Nanobody variants against a Succinatimonas cyclophilin-like domain

The target was a cyclophilin-like domain-containing protein from Succinatimonas, possibly a single domain of it. The site combined strands and loops bearing aromatic, polar and acidic side chains.

Target sequence: MIFACGTWGSIAMAQDVIMTINDTKYVVTVDENTAAGKLFLEVLPLSLNFENFGSNERIAYLPHKLDMNSYEEPISVKRGGMTYYVPWGNLAVFRKSFSCSADLAPLGAMSEEAISALEKSGSADVSFKLK

Starting nanobody: QVQLVESGGGSVQAGGSLRLSCAASGYTYSITSMAWFRQAPGKGDERVAVIYIGTGTTNYADSVKGRFTISQDNAKNTVYLQMNSLKPEDTALYYCASSGREGGYPPKYNWGQGTQVTVSS

The two are predicted to dock like this:
Amino acid sequence: MIFACGTWGSIAMAQDVIMTINDTKYVVTVDENTAAGKLFLEVLPLSLNFENFGSNERIAYLPHKLDMNSYEEPISVKRGGMTYYVPWGNLAVFRKSFSCSADLAPLGAMSEEAISALEKSGSADVSFKLK
Amino acid sequence: QVQLVESGGGSVQAGGSLRLSCAASGYTYSITSMAWFRQAPGKGDERVAVIYIGTGTTNYADSVKGRFTISQDNAKNTVYLQMNSLKPEDTALYYCASSGREGGYPPKYNWGQGTQVTVSS
């Protein structure tokens, strides 16, 4: 039997967060109505090191795993989608679209400009703070 | 590819207990989580329990908290669902699922065939 894929709608309660890469600032959007988004906002500010996970994701491990007590359905993700991968405790920001991905908690979204910058940031420190 | 084989289903009276097993084989080193889902007649699927293999952390649906326990046997890639204080509402086809990451791809579930649990009043 196949588990039916949930649909993640638009960001319902946006909180602007400033992402800084090499002194350039980008506004990214975190959804306060998601469990991962709420918990992520509570641990800001952060400085993180992203790495490539294949060609599909930019990932960064958080210094402490988020206390994810909520149920997480499989979700569809789009380019720029910000998620938290529960088993490893990392942000996963998607470079491409995929459907029905497991154990990803939705968190927020990046504009094309922001995700393009993140794709090119290599191993530079990437900081996040509340706007 | 990961193969999942469930066992331990059957019939029991309300208030009783059952223990389900799910044995994973094949490409098991990539597994990061295992879960139990159920489907009752005329209802959608429900994830009742999950265990994250690396940390041992678990999570449960509200409908089963305090009654069901998911656990693992690390040496055999087997997970169990101990179901206590069973109710007629727990009657369902129970499925094991695994998820993992390899090759830089997004994770997806692999599914077992299911084992029937029937709880009579």

Numbering ran sequentially along each chain, without an antibody scheme. All structures, and all verdicts on whether binding rose, fell or held, came from calculation rather than measurement. The baseline was the best design so far, and edits were always to the binder.

1. G103E replaced a CDR3 glycine that had no steady target contact. It was predicted to improve binding and entered the baseline. The glutamate packed on target F53, although binder P106 lost touch with target F94. The longer side chain probably reached aromatic surface that glycine could not.

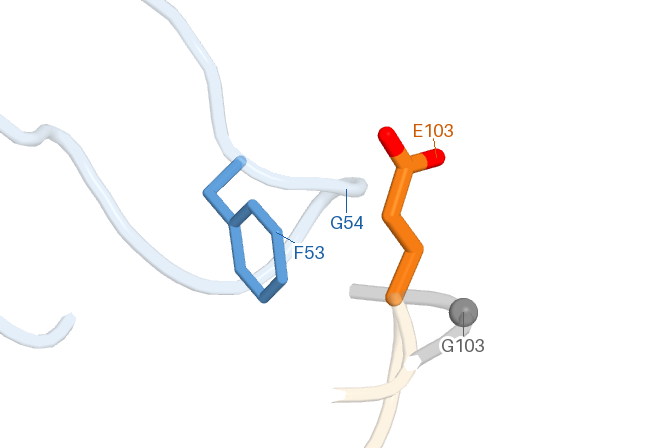
G103E beside target F53 and G54, with the old residue gray, the new one orange and the target blue. These views use one predicted model apiece and draw its polar contacts as dashes; some don't hold up in repeat predictions, and the text doesn't count them.

2. Y52D, R101Y and P106V came together. Y52 in CDR2 had packed on target V86 and P87. In CDR3, R101 had lain against target F53, Y85 and W88 while forming a salt bridge to target E57, and P106 had touched target F98. The calculation strongly disfavored the variant and found no reliable pose. Losing the tyrosine ring or the positive charge could have contributed.

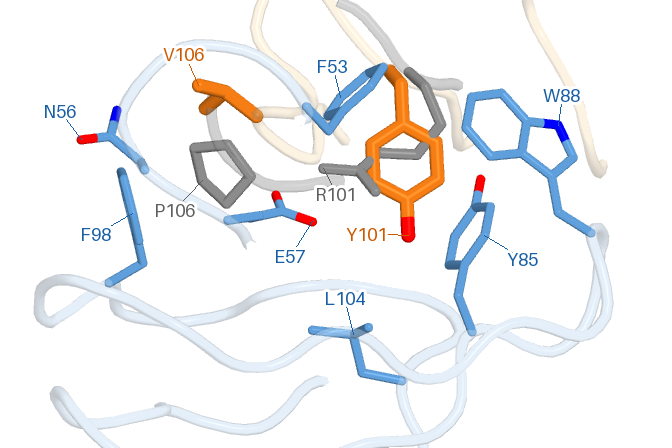
R101Y and P106V overlaid on the earlier pose, near target F53, E57, Y85, W88 and F98.

3. N59D, S99A and R101K changed a CDR2 asparagine resting on target Y71, a CDR3 serine grazing target A102 and D103, and the salt-bridging arginine. A much weaker binder was expected, with no dependable placement. Lysine kept the charge but lacked arginine's flat guanidinium group, which suits aromatic neighbors; the other edits left its share uncertain.

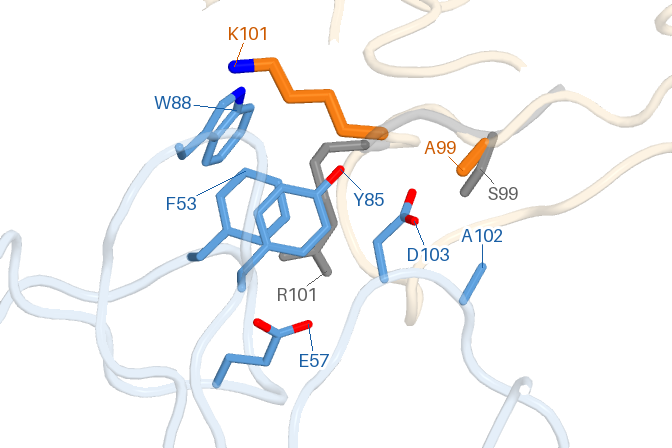
R101K and S99A overlaid on the earlier pose, near target E57, Y85, W88 and D103.

4. This variant combined V50A, Y105W and Y109D. V50 in CDR2 had no steady contact. In CDR3, Y105 had brushed target E57, while Y109 had packed on target P74 and A102 and hydrogen-bonded to target D103. Binding was predicted to be greatly impaired. A50 stayed uninvolved, W105 only skimmed target F53 and E57, and D109 hydrogen-bonded to target S101 and the A102 backbone. Binder S99 also gained bonds, but these apparently did not offset the losses, which included binder P107's backbone bond to target A102 and E103's packing on target F53.

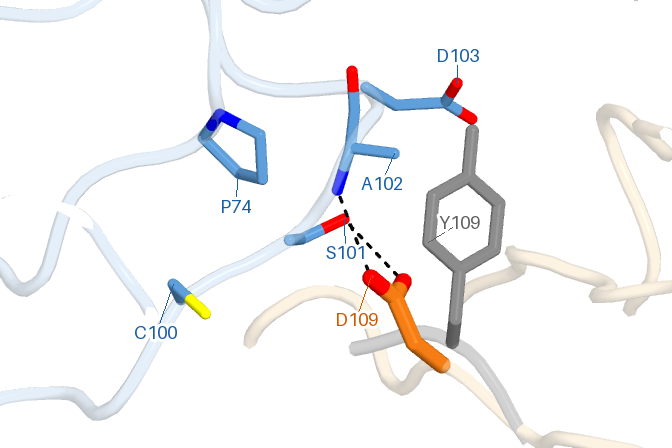
Y109D among target P74, S101, A102 and D103.

5. K108Y altered a CDR3 lysine that had packed on target C100. This edit alone was heavily disfavored by the calculation, and no trustworthy pose emerged. A rigid ring may have fitted poorly where a flexible chain had lain, or the charge may have mattered on this acidic target.

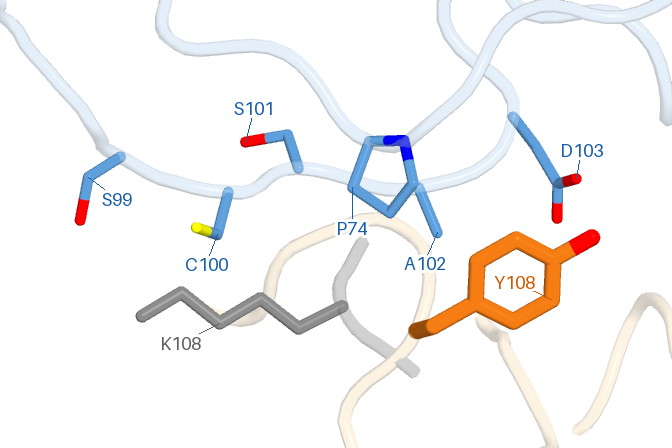
K108Y overlaid on the earlier pose, beside target S99, C100 and S101.

6. N59Y, R101N and Y109F replaced residues that had contacted, respectively, target Y71, target E57 with its aromatic neighbors, and target P74, A102 and D103. The variant was expected to bind more weakly. It adopted a different pose, with Y59 on target Y61, N101 at target F53 and G54, and F109 on target Y85 and W88. Removing the salt bridge and the tyrosine hydroxyl may have loosened the original arrangement.

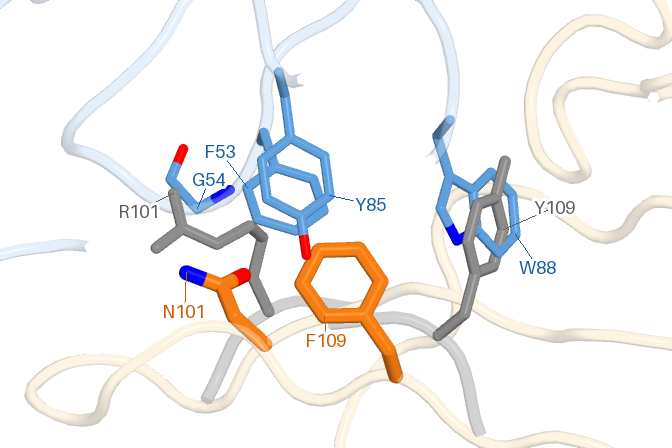
R101N and Y109F near target F53, G54, Y85 and W88, with the old binder overlaid on the variant's pose.

7. Y105N, P106R and Y109K removed three CDR3 rings, which had respectively grazed target E57, touched target F98, and met target P74, A102 and D103. The calculation strongly disfavored this combination and could not place it reliably. Flexible polar side chains plausibly made poor substitutes for ring packing.

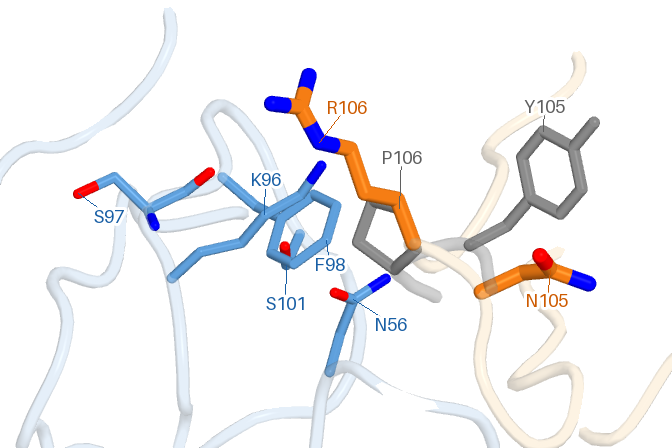
P106R and Y105N overlaid on the earlier pose, near target N56, K96 and F98.

8. E103I exchanged the glutamate lying on target F53 for a branched hydrophobic residue. It was predicted to impair binding. Isoleucine still packed on target F53, so the contacts did not explain the difference. Glutamate's reach or polar tip may have suited this spot better.

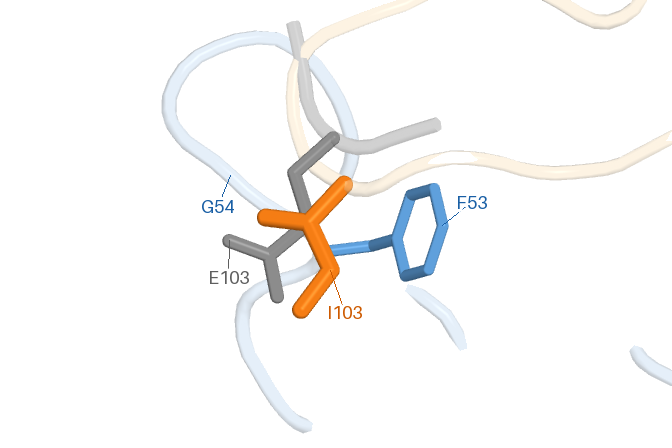
E103I beside target F53 and G54.

9. T32V, Y105F and P106Y were applied together. T32 in CDR1 had hydrogen-bonded to target Y85 and packed on target P87 and W88; Y105 had brushed target E57, and P106 had touched target F98. A large improvement in binding was predicted, and all three edits joined the baseline. V32 retained only the target P87 contact, and F105 remained peripheral. Y106 packed on target N56, F94 and F98 and hydrogen-bonded to N56, suggesting a good fit for a ring with a polar tip. Framework R47 gained a salt bridge to target E73, and binder Y52 and S99 gained hydrogen bonds to target Y71 and D103, respectively. This variant alone could not apportion the credit.

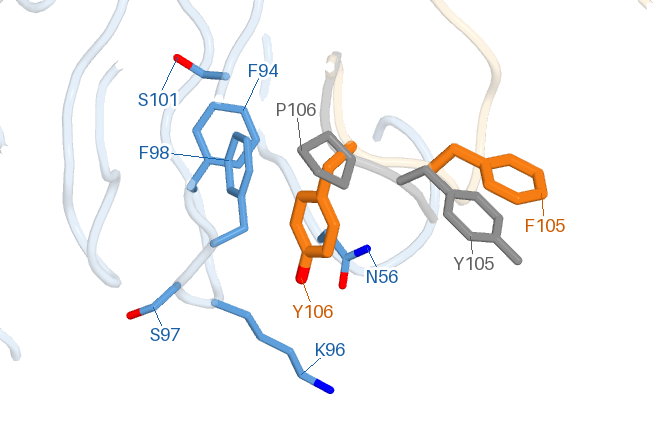
P106Y and Y105F near target N56, F94 and F98.

10. R101K, E102R and E103D changed consecutive CDR3 residues. R101 had engaged target F53, E57, Y85 and W88, and E102 had grazed target F53. E103 had packed on target F53 and G54 and hydrogen-bonded to the G54 backbone. The result was expected to be a far weaker binder and had no credible pose. Preserving the charges at 101 and 103 was not enough, perhaps because shape and reach mattered, or because the charge reversal at 102 interfered.

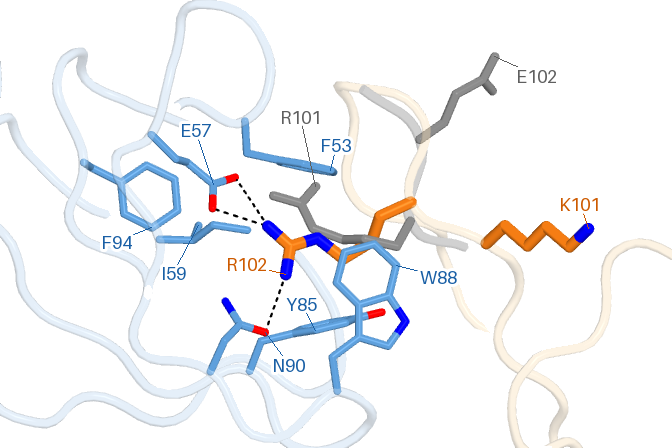
E102R and R101K near target F53, E57, Y85 and W88.

11. V32T restored the original threonine in place of the valine resting on target P87. Predicted binding fell sharply. Threonine regained its hydrogen bond to target Y85 and its packing on target W88, but binder R47 lost its bonds to target Y71 and E73, and binder Y52 lost its bond to target Y71. This isolated valine as important in this baseline. The hydroxyl probably held the binder in a position that cost better interactions elsewhere.

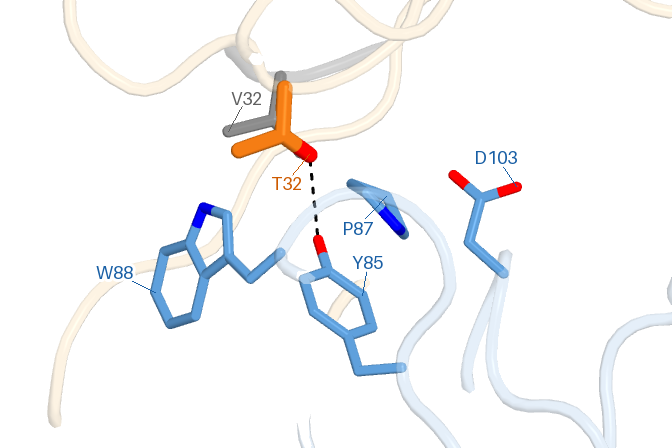
V32T beside target Y85, P87 and W88.

12. Y52L, Y106R and Y109F replaced three tyrosines that each combined packing with a hydrogen bond. Y52 had met target Y71, V86 and P87; Y106, target N56, F94 and F98; and Y109, target E73 and A102. The calculation came out heavily against the variant, leaving its pose unresolved. None of the replacements offered both a ring and a hydroxyl, a possible shared cause.

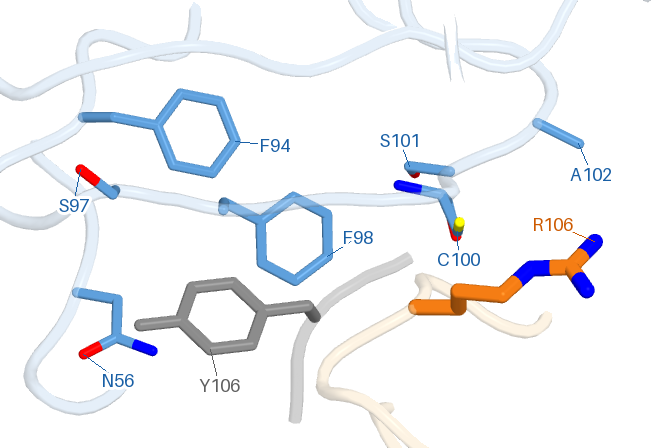
Y106R near target N56, F94 and F98.

13. Y52M, S99D and P107S changed the tyrosine at target Y71, V86 and P87, the serine bonded to target D103, and a CDR3 proline. That proline had packed on target F94, F98 and L104 and made a backbone bond to target A102. The edits were predicted to impair binding severely. In a different pose, M52 touched target I59, D99 met target F53, Y85 and W88, and S107 only skimmed the loop at target C100 to A102. Repulsion between binder D99 and target D103, or lost ring packing, may have driven the move.

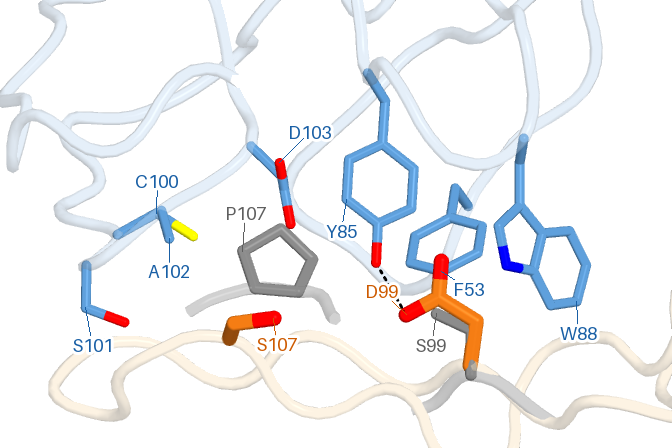
P107S and S99D near target Y85, W88, A102 and D103, with the old binder overlaid on the variant's pose.

14. V32T, G100V and Y106P affected the valine on target P87, a CDR3 glycine grazing target Y85, and the tyrosine at target N56, F94 and F98. The variant was expected to bind far more weakly. T32 again bonded to target Y85, V100 made no steady contact, and P106 kept only target F98. The R47 salt bridge to target E73 and the Y52 bond to target Y71 disappeared again. V32T had been costly by itself, so the other edits' effects remained unclear.

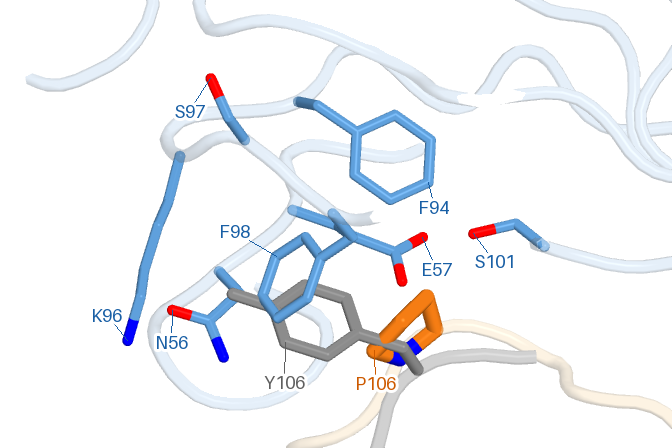
Y106P near target N56, F94 and F98.

15. Y52A truncated the tyrosine that had packed on target V86 and P87 and hydrogen-bonded to target Y71. It was strongly disfavored by the calculation. The pose shifted, leaving alanine in faint contact with target E51. Binder R47 lost target Y71 and E73, and binder K108 lost target C100, suggesting that the tyrosine had helped position the wider interface.

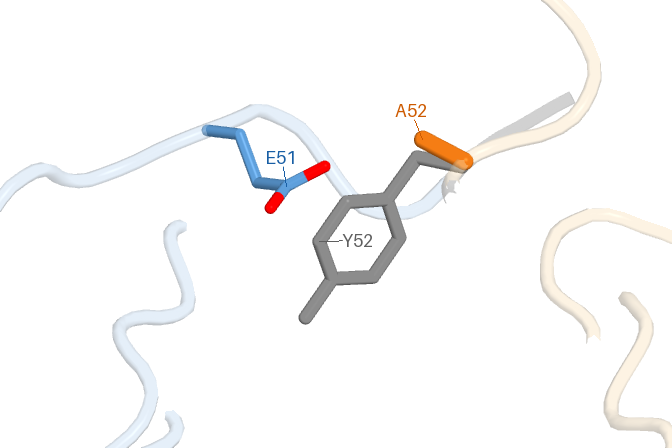
Y52A near target E51, with the old binder overlaid on the variant's pose.

The best design was variant 9, carrying T32V, G103E, Y105F and P106Y. It was predicted to bind far better than the start, with a confidently modelled interface.

Final nanobody: QVQLVESGGGSVQAGGSLRLSCAASGYTYSIVSMAWFRQAPGKGDERVAVIYIGTGTTNYADSVKGRFTISQDNAKNTVYLQMNSLKPEDTALYYCASSGREEGFYPKYNWGQGTQVTVSS

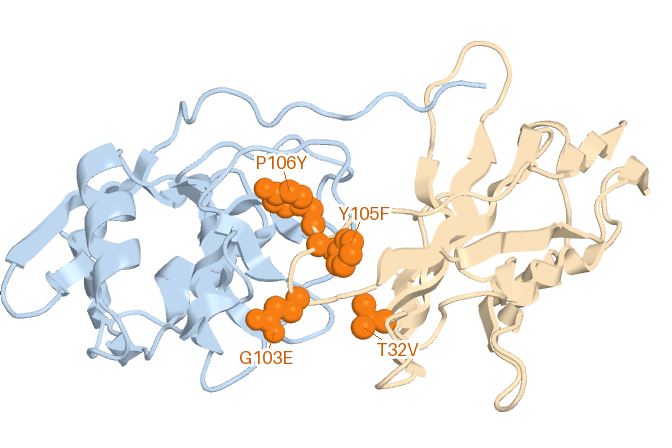
The final complex, with the target pale blue, the binder pale orange and side chains differing from the start as orange spheres.

The predictions favored a binder that combined packing with well-placed polar groups. Single edits supported nonpolar V32 on target P87, aromatic Y52 at target Y71, V86 and P87, long polar E103 at target F53 and G54, and flexible K108 at target C100. Evidence from combined edits, and therefore less certain, pointed to R101 between target E57 and its aromatic neighbors, Y106 and P107 on target F94 and F98, Y109 at target E73 and A102, and a small hydrogen-bond donor at 99 facing target D103. Framework contacts, including R47 with target E73 and W111 with target F3, completed the model but were never edited. The calculations argued against threonine at 32, alanine at 52, isoleucine at 103 and tyrosine at 108, and every variant that replaced R101 was disfavored. An added local hydrogen bond was no guarantee of better predicted binding when contacts elsewhere were lost.